A phenylalanine in a loop was the most distinctive residue of this site on elongation factor 1-beta from Thermoprotei, a protein involved in translation. The binder was an antibody Fv, with its heavy and light chains each numbered sequentially. All structures and binding outcomes described here were computational estimates, and none was measured.

Target sequence: MSSGSSYGQVVVVMKIYPKGVEVDLKDIVNEFKERIDQKYRILKWEEEYIAFGYKALRLYVLAPEELEGGTEELENIAKSIEAVDNVDIELVSRVMF

Starting antibody: VH: QVQLQESGPGLVAPSQSLSITCTVSGFSLTKKSLNWVRQPPGKGLEWLGMIRSSGKTSYNSALKSRLSISKDNSKSQVFLKMNSLHTDDTARYYCARFNIMRLDYWGQGTTLTVSS VL: DIVLTQSPASLSASVGETVTITCRASGNINKVLAWYQQKQGKSPQLLVYYASKLADGVPSRFSGSGSGTQYSLKINSLQPDDFGSYYCQHFYGSSATFGGGTKLEIK

In the starting model, that phenylalanine, target Phe52, was surrounded by heavy Trp47, Met50, Arg52, Ser58 and Phe98 and by light Phe91 and Ala96. Heavy CDR-H3 also reached target Tyr17, Gly20 and Tyr54, while light Lys31 and Lys53 formed salt bridges with target Asp88 and Asp85, respectively. This design served as the current lead at the outset.

The first variant combined heavy F98Y with light Y92F. Heavy Phe98, in CDR-H3, had rested against target Phe52, and light Tyr92, in CDR-L3, had hydrogen-bonded to target Glu48. Predicted affinity fell sharply, and no reliable pose emerged. One mutation added a hydroxyl to a largely nonpolar pocket and the other removed one from a polar contact, so either could have been costly.

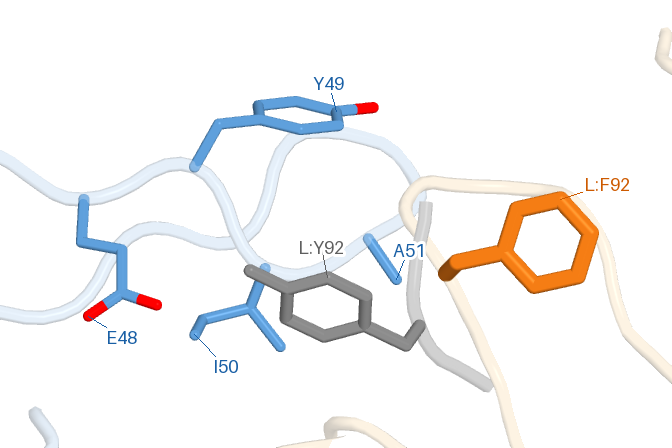
Light Y92F overlaid on the earlier pose near target Glu48, Tyr49, Ile50 and Ala51, with the old side chain gray, the new one orange and target residues blue. These views use one predicted model apiece and draw its polar contacts as dashes; only those that persist from model to model count as bonds in the text.

Light A96L enlarged a CDR-L3 alanine that lay against target Phe52. The result was a large decrease in predicted affinity, with the complex left uncertain. The pocket as it then stood, lined by bulky residues such as light Phe91, probably had no room for leucine.

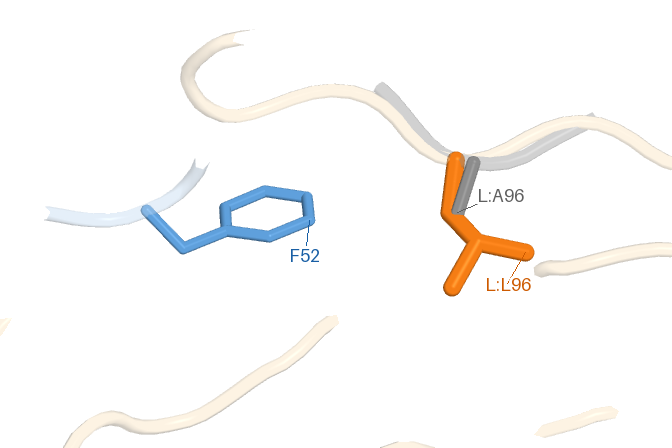
Light A96L overlaid on the earlier pose beside target Phe52.

Light Y92S and G93Y were tried together. Tyr92 had supplied the hydrogen bond to target Glu48, and Gly93 had a backbone-to-backbone hydrogen bond with target Ile50. Predicted affinity dropped steeply, and the antibody could not be placed with confidence. A tyrosine ring may have obstructed the close approach of the two backbones, although the serine's share of the loss was unknown.

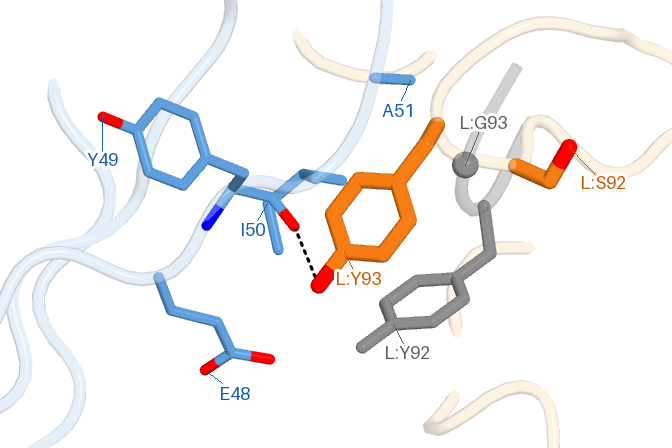
Light G93Y and Y92S with target Glu48, Tyr49, Ile50 and Ala51.

Heavy R52A was paired with light Y50F. The CDR-H2 arginine had flanked target Phe52, while the CDR-L2 tyrosine had hydrogen-bonded to target Tyr17 and Asp88 and lain against both, as well as Asn86. Predicted affinity decreased, and the model gave no dependable pose. The loss of a pocket wall, of the tyrosine hydroxyl, or of both could have explained it.

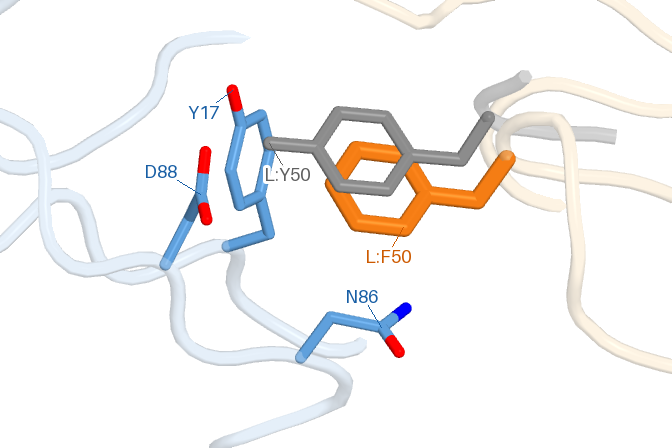
Light Y50F with target Tyr17, Asn86 and Asp88.

Another variant carried heavy R52F and light S94G. Arg52 had pressed against target Phe52, which Ser94 in CDR-L3 only grazed. Predicted affinity fell a long way, leaving no trustworthy arrangement. A rigid ring may have fitted less well than the flexible arginine, or glycine may have loosened the light-chain loop.

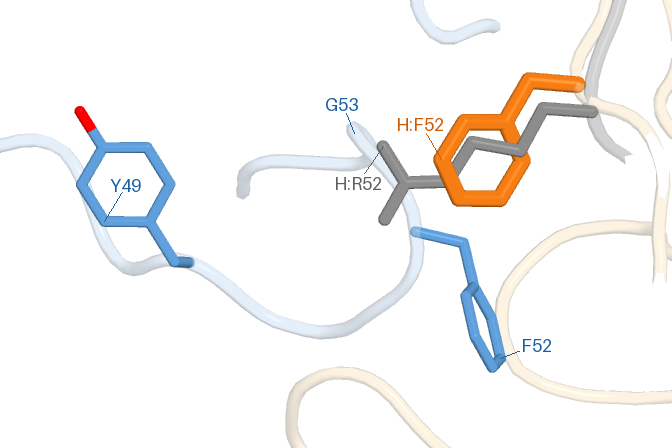
Heavy R52F with target Tyr49, Phe52 and Gly53.

Light G93D and A96I changed the glycine bonded to the backbone of target Ile50 and the alanine beside target Phe52. A large fall in predicted affinity followed, and the pose was unresolved. Isoleucine could have crowded the pocket, while aspartate brought a negative charge toward an already acidic site; the two effects could not be separated.

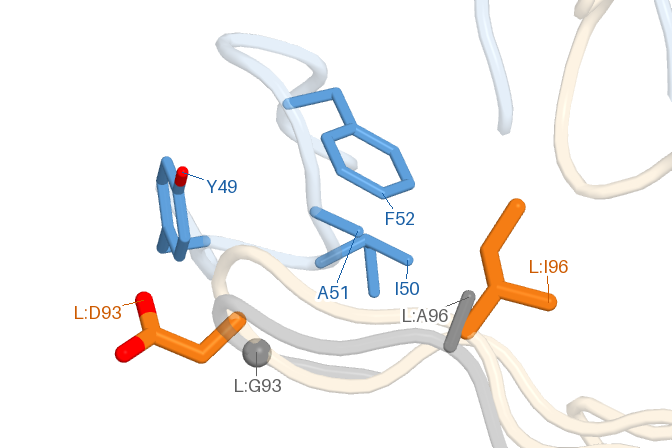
Light G93D and A96I with target Tyr49, Ile50, Ala51 and Phe52.

Heavy I100V trimmed a CDR-H3 residue that had contacted target Gly20 and Tyr54. Predicted affinity rose, and this variant became the current lead. Valine kept the Tyr54 contact and met target Lys19 in place of Gly20, and heavy Arg102 gained a salt bridge with target Asp85. The shorter side chain may have let the loop settle where that charge pair could form.

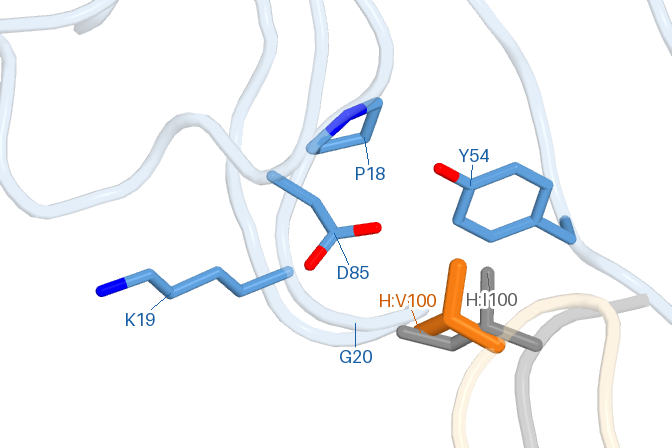
Heavy I100V with target Pro18, Lys19, Gly20, Tyr54 and Asp85.

Light S95N and A96I altered neighboring CDR-L3 residues, of which Ser95 had skimmed target Phe52 and Ala96 had sat firmly against it. Predicted affinity decreased greatly, without a credible pose. Both isoleucine variants at position 96 had now fared poorly, which suggested crowding, though each carried a second mutation.

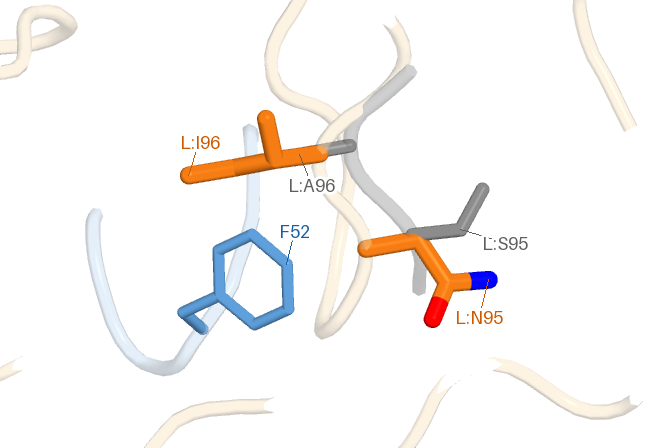
Light A96I and S95N overlaid on the earlier pose beside target Phe52.

Light Y92F was then tested alone. In the current lead, Tyr92 lay against target Ile50 and no longer showed the Glu48 hydrogen bond. Predicted affinity fell. Phenylalanine only brushed target Ile50 and Ala51, and heavy Ser58 and light Ala96 lost their packing with target Phe52. Heavy Phe98 did gain contact with target Tyr54, and light Gly93 a backbone bond to Phe52. The interface seemed to have shifted, but these mixed changes did not clearly explain the loss.

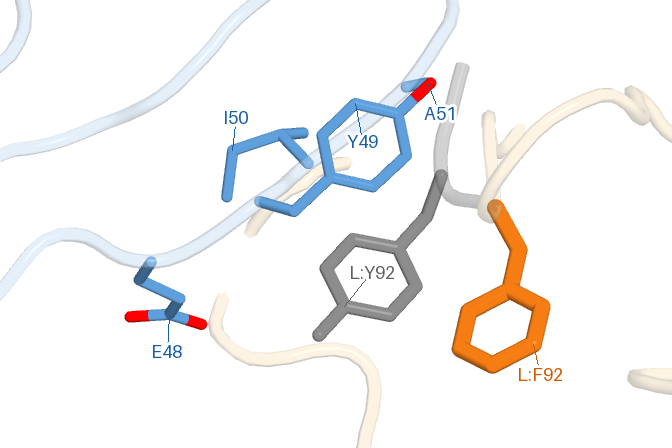
Light Y92F with target Glu48, Tyr49, Ile50 and Ala51.

Light S94F put an aromatic ring where serine had made only glancing contact with target Phe52. Predicted affinity fell heavily, and no convincing complex was obtained. The rim of the pocket was probably too tight for so large a side chain.

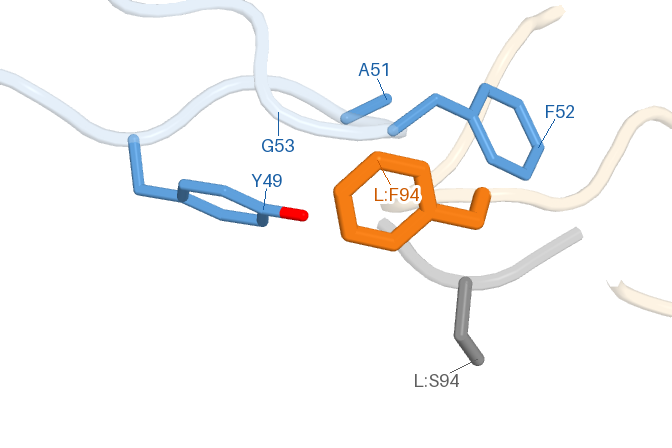
Light S94F overlaid on the earlier pose near target Tyr49, Ala51, Phe52 and Gly53.

Light V32I and G93N both involved residues facing target Ile50: Val32 in CDR-L1 touched it, and Gly93 bonded to its backbone. Predicted affinity increased, and both mutations entered the current lead. Ile32 reached target Tyr17 as well as Ile50, and Asn93 made backbone hydrogen bonds with both Ile50 and Phe52. Heavy Met101 gained contact with target Ala51, while light Ala96 eased away from Phe52. Fuller hydrophobic packing and longer backbone pairing were both plausible contributors.

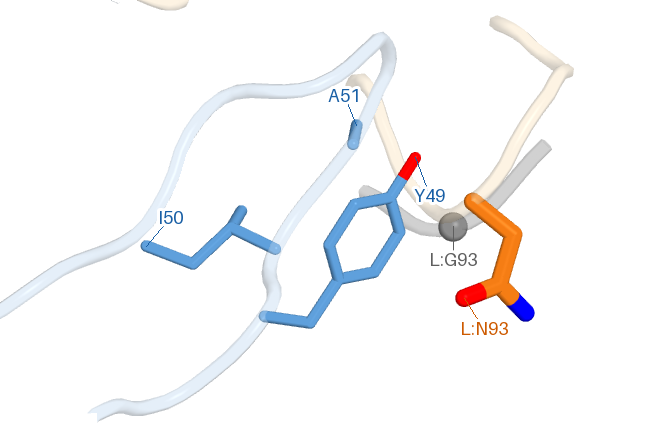
Light G93N with target Tyr49, Ile50 and Ala51.

Heavy M101V came with light S94N. The CDR-H3 methionine had spread across target Ile50, Ala51 and Tyr54, whereas Ser94 had little contact with Phe52. Predicted affinity rose, making this pair part of the current lead. Val101 retained only Tyr54, and Asn94 lightly touched target Tyr49 and Phe52. The contacts offered no clear reason for the gain, though a less flexible side chain at 101 may have helped.

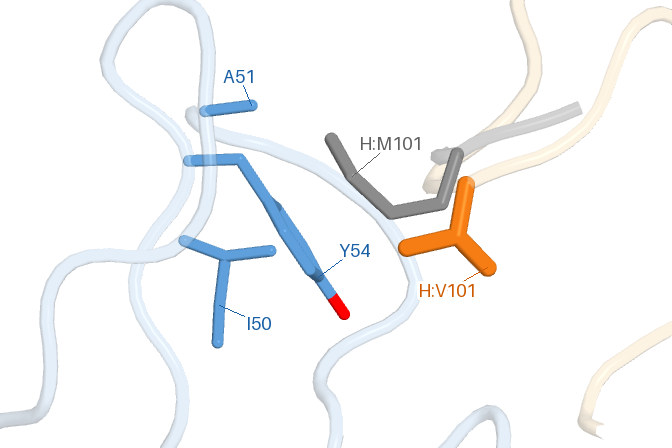
Heavy M101V with target Ile50, Ala51 and Tyr54.

Light Y92S and A96L were combined next. By then Tyr92 only skimmed target Ile50 and Ala51, and Ala96 was in marginal contact with Phe52. Predicted affinity decreased sharply, and the pose could not be trusted. As with A96L alone, leucine may have overfilled a pocket that still held light Phe91.

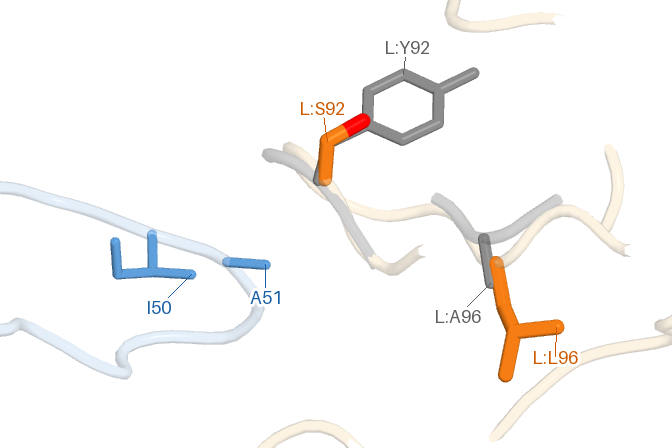
Light Y92S and A96L with target Ile50 and Ala51.

Heavy V101W was joined by light N93G. Val101 had leaned on target Tyr54, and Asn93 had paired with the backbone of target Ile50 and Phe52. The fall in predicted affinity was large, with no well-defined pose. Glycine had already been tolerated at 93, so the bulk of tryptophan was the likelier cause, although it was not tested alone.

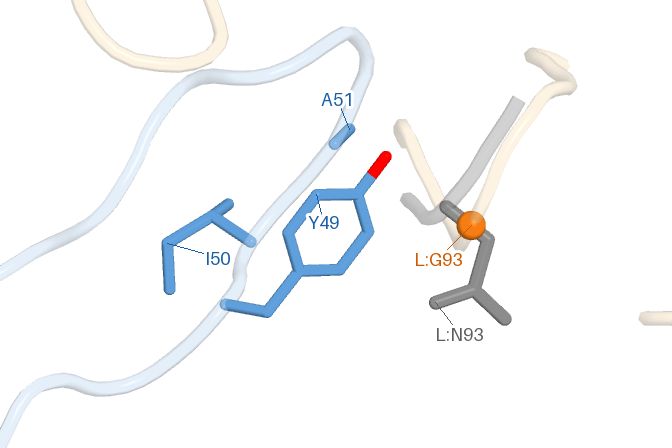
Light N93G with target Tyr49, Ile50 and Ala51.

Light F91A and Y92S removed adjacent rings from CDR-L3. Phe91 had packed against target Phe52, and Tyr92 had only grazed Ile50 and Ala51. Predicted affinity increased, and the variant took over as the current lead. Both small residues lightly touched target Ile50 and Ala51, Ala91 also brushed Phe52, and heavy Val101 lost its packing on target Tyr54. Added contact could not account for the gain; relief of crowding was a possibility.

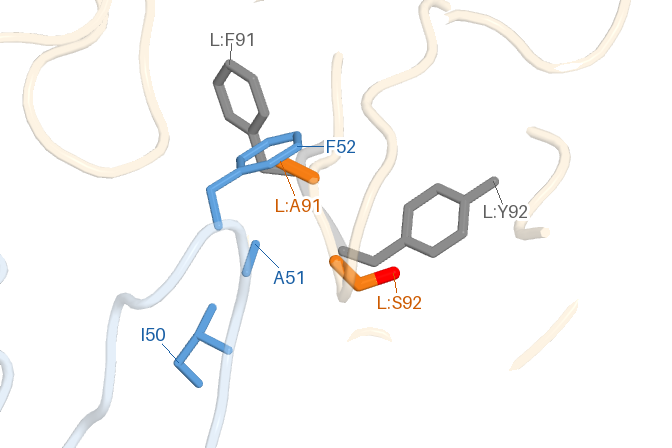
Light F91A and Y92S with target Ile50, Ala51 and Phe52.

Light N93G and A96L were applied to this lead, in which Asn93 bonded to the backbone of target Ile50 and Phe52 and Ala96 scarcely reached Phe52. Predicted affinity rose, and both mutations were kept. Gly93 preserved both backbone bonds, showing that they did not require asparagine, and Leu96 packed against Phe52. Heavy Val100 and Val101 regained target Gly20 and Tyr54, respectively. Leucine had been unfavorable whenever light Phe91 was present, so F91A had probably opened the space it needed.

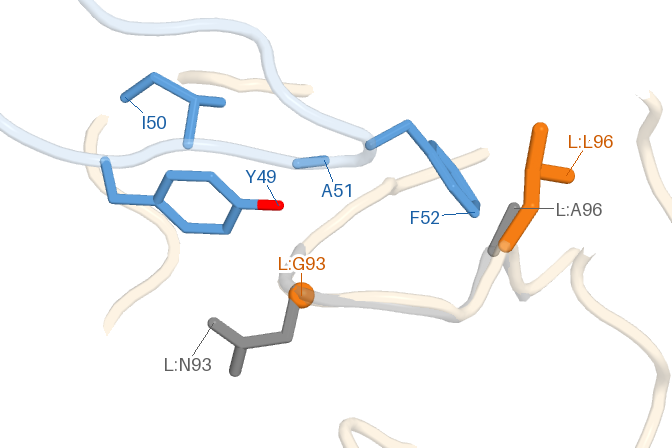
Light N93G and A96L with target Tyr49, Ile50, Ala51 and Phe52.

Light Y50V was paired with light A91N. Tyr50 had lain against target Tyr17, Asp85 and Asn86 and hydrogen-bonded to Tyr54 and Asp85, while Ala91 had faint contacts with Ile50, Ala51 and Phe52. Predicted affinity fell steeply, no reliable pose was found, and the current lead stood. Valine lacked both the ring and the hydroxyl, and asparagine put a polar group in a hydrophobic spot; either could have been responsible.

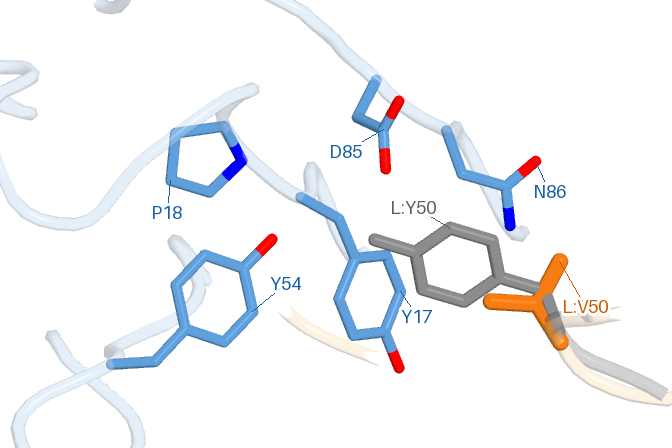
Light Y50V overlaid on the earlier pose near target Tyr17, Pro18, Tyr54, Asp85 and Asn86.

The best design overall carried heavy I100V and M101V and light V32I, F91A, Y92S, S94N and A96L, with light position 93 back at glycine. Its predicted affinity was far higher than that of the start, and its interface was modelled with confidence.

Final antibody: VH: QVQLQESGPGLVAPSQSLSITCTVSGFSLTKKSLNWVRQPPGKGLEWLGMIRSSGKTSYNSALKSRLSISKDNSKSQVFLKMNSLHTDDTARYYCARFNVVRLDYWGQGTTLTVSS VL: DIVLTQSPASLSASVGETVTITCRASGNINKILAWYQQKQGKSPQLLVYYASKLADGVPSRFSGSGSGTQYSLKINSLQPDDFGSYYCQHASGNSLTFGGGTKLEIK

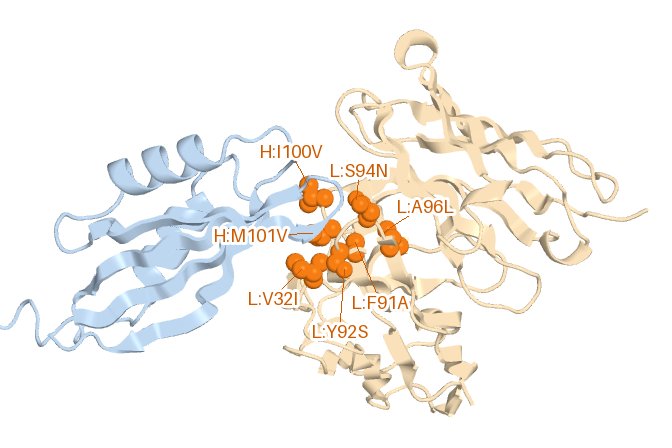
The whole final complex, with the target pale blue, the binder pale orange and side chains that differ from the start as orange spheres.

Above all, the predictions favored a snug, mostly hydrophobic pocket around target Phe52, built from heavy Trp47, Met50, Arg52, Ser58 and Phe98 and light Leu96, with Arg52 also hydrogen-bonding to its backbone. Leucine at light 96 was favored only once positions 91 and 92 were small. Glycine or asparagine at light 93 allowed backbone pairing with target Ile50 and Phe52. Compact hydrophobic residues suited the neighboring surface: valines at heavy 100 and 101 against target Tyr54, and isoleucine at light 32 against Tyr17 and Ile50.

At the acidic edge, the favored design placed heavy Arg102 and light Lys53 at target Asp85 and light Lys31 at Asp88, and it kept light Tyr50 for both packing and hydrogen bonds. The predictions argued against phenylalanine at light 92 or 94, and against enlarging light 96 while Phe91 remained. On the weaker evidence of paired mutations, they also disfavored replacing heavy Arg52 or light Tyr50, tryptophan at heavy 101, and tyrosine or aspartate at light 93.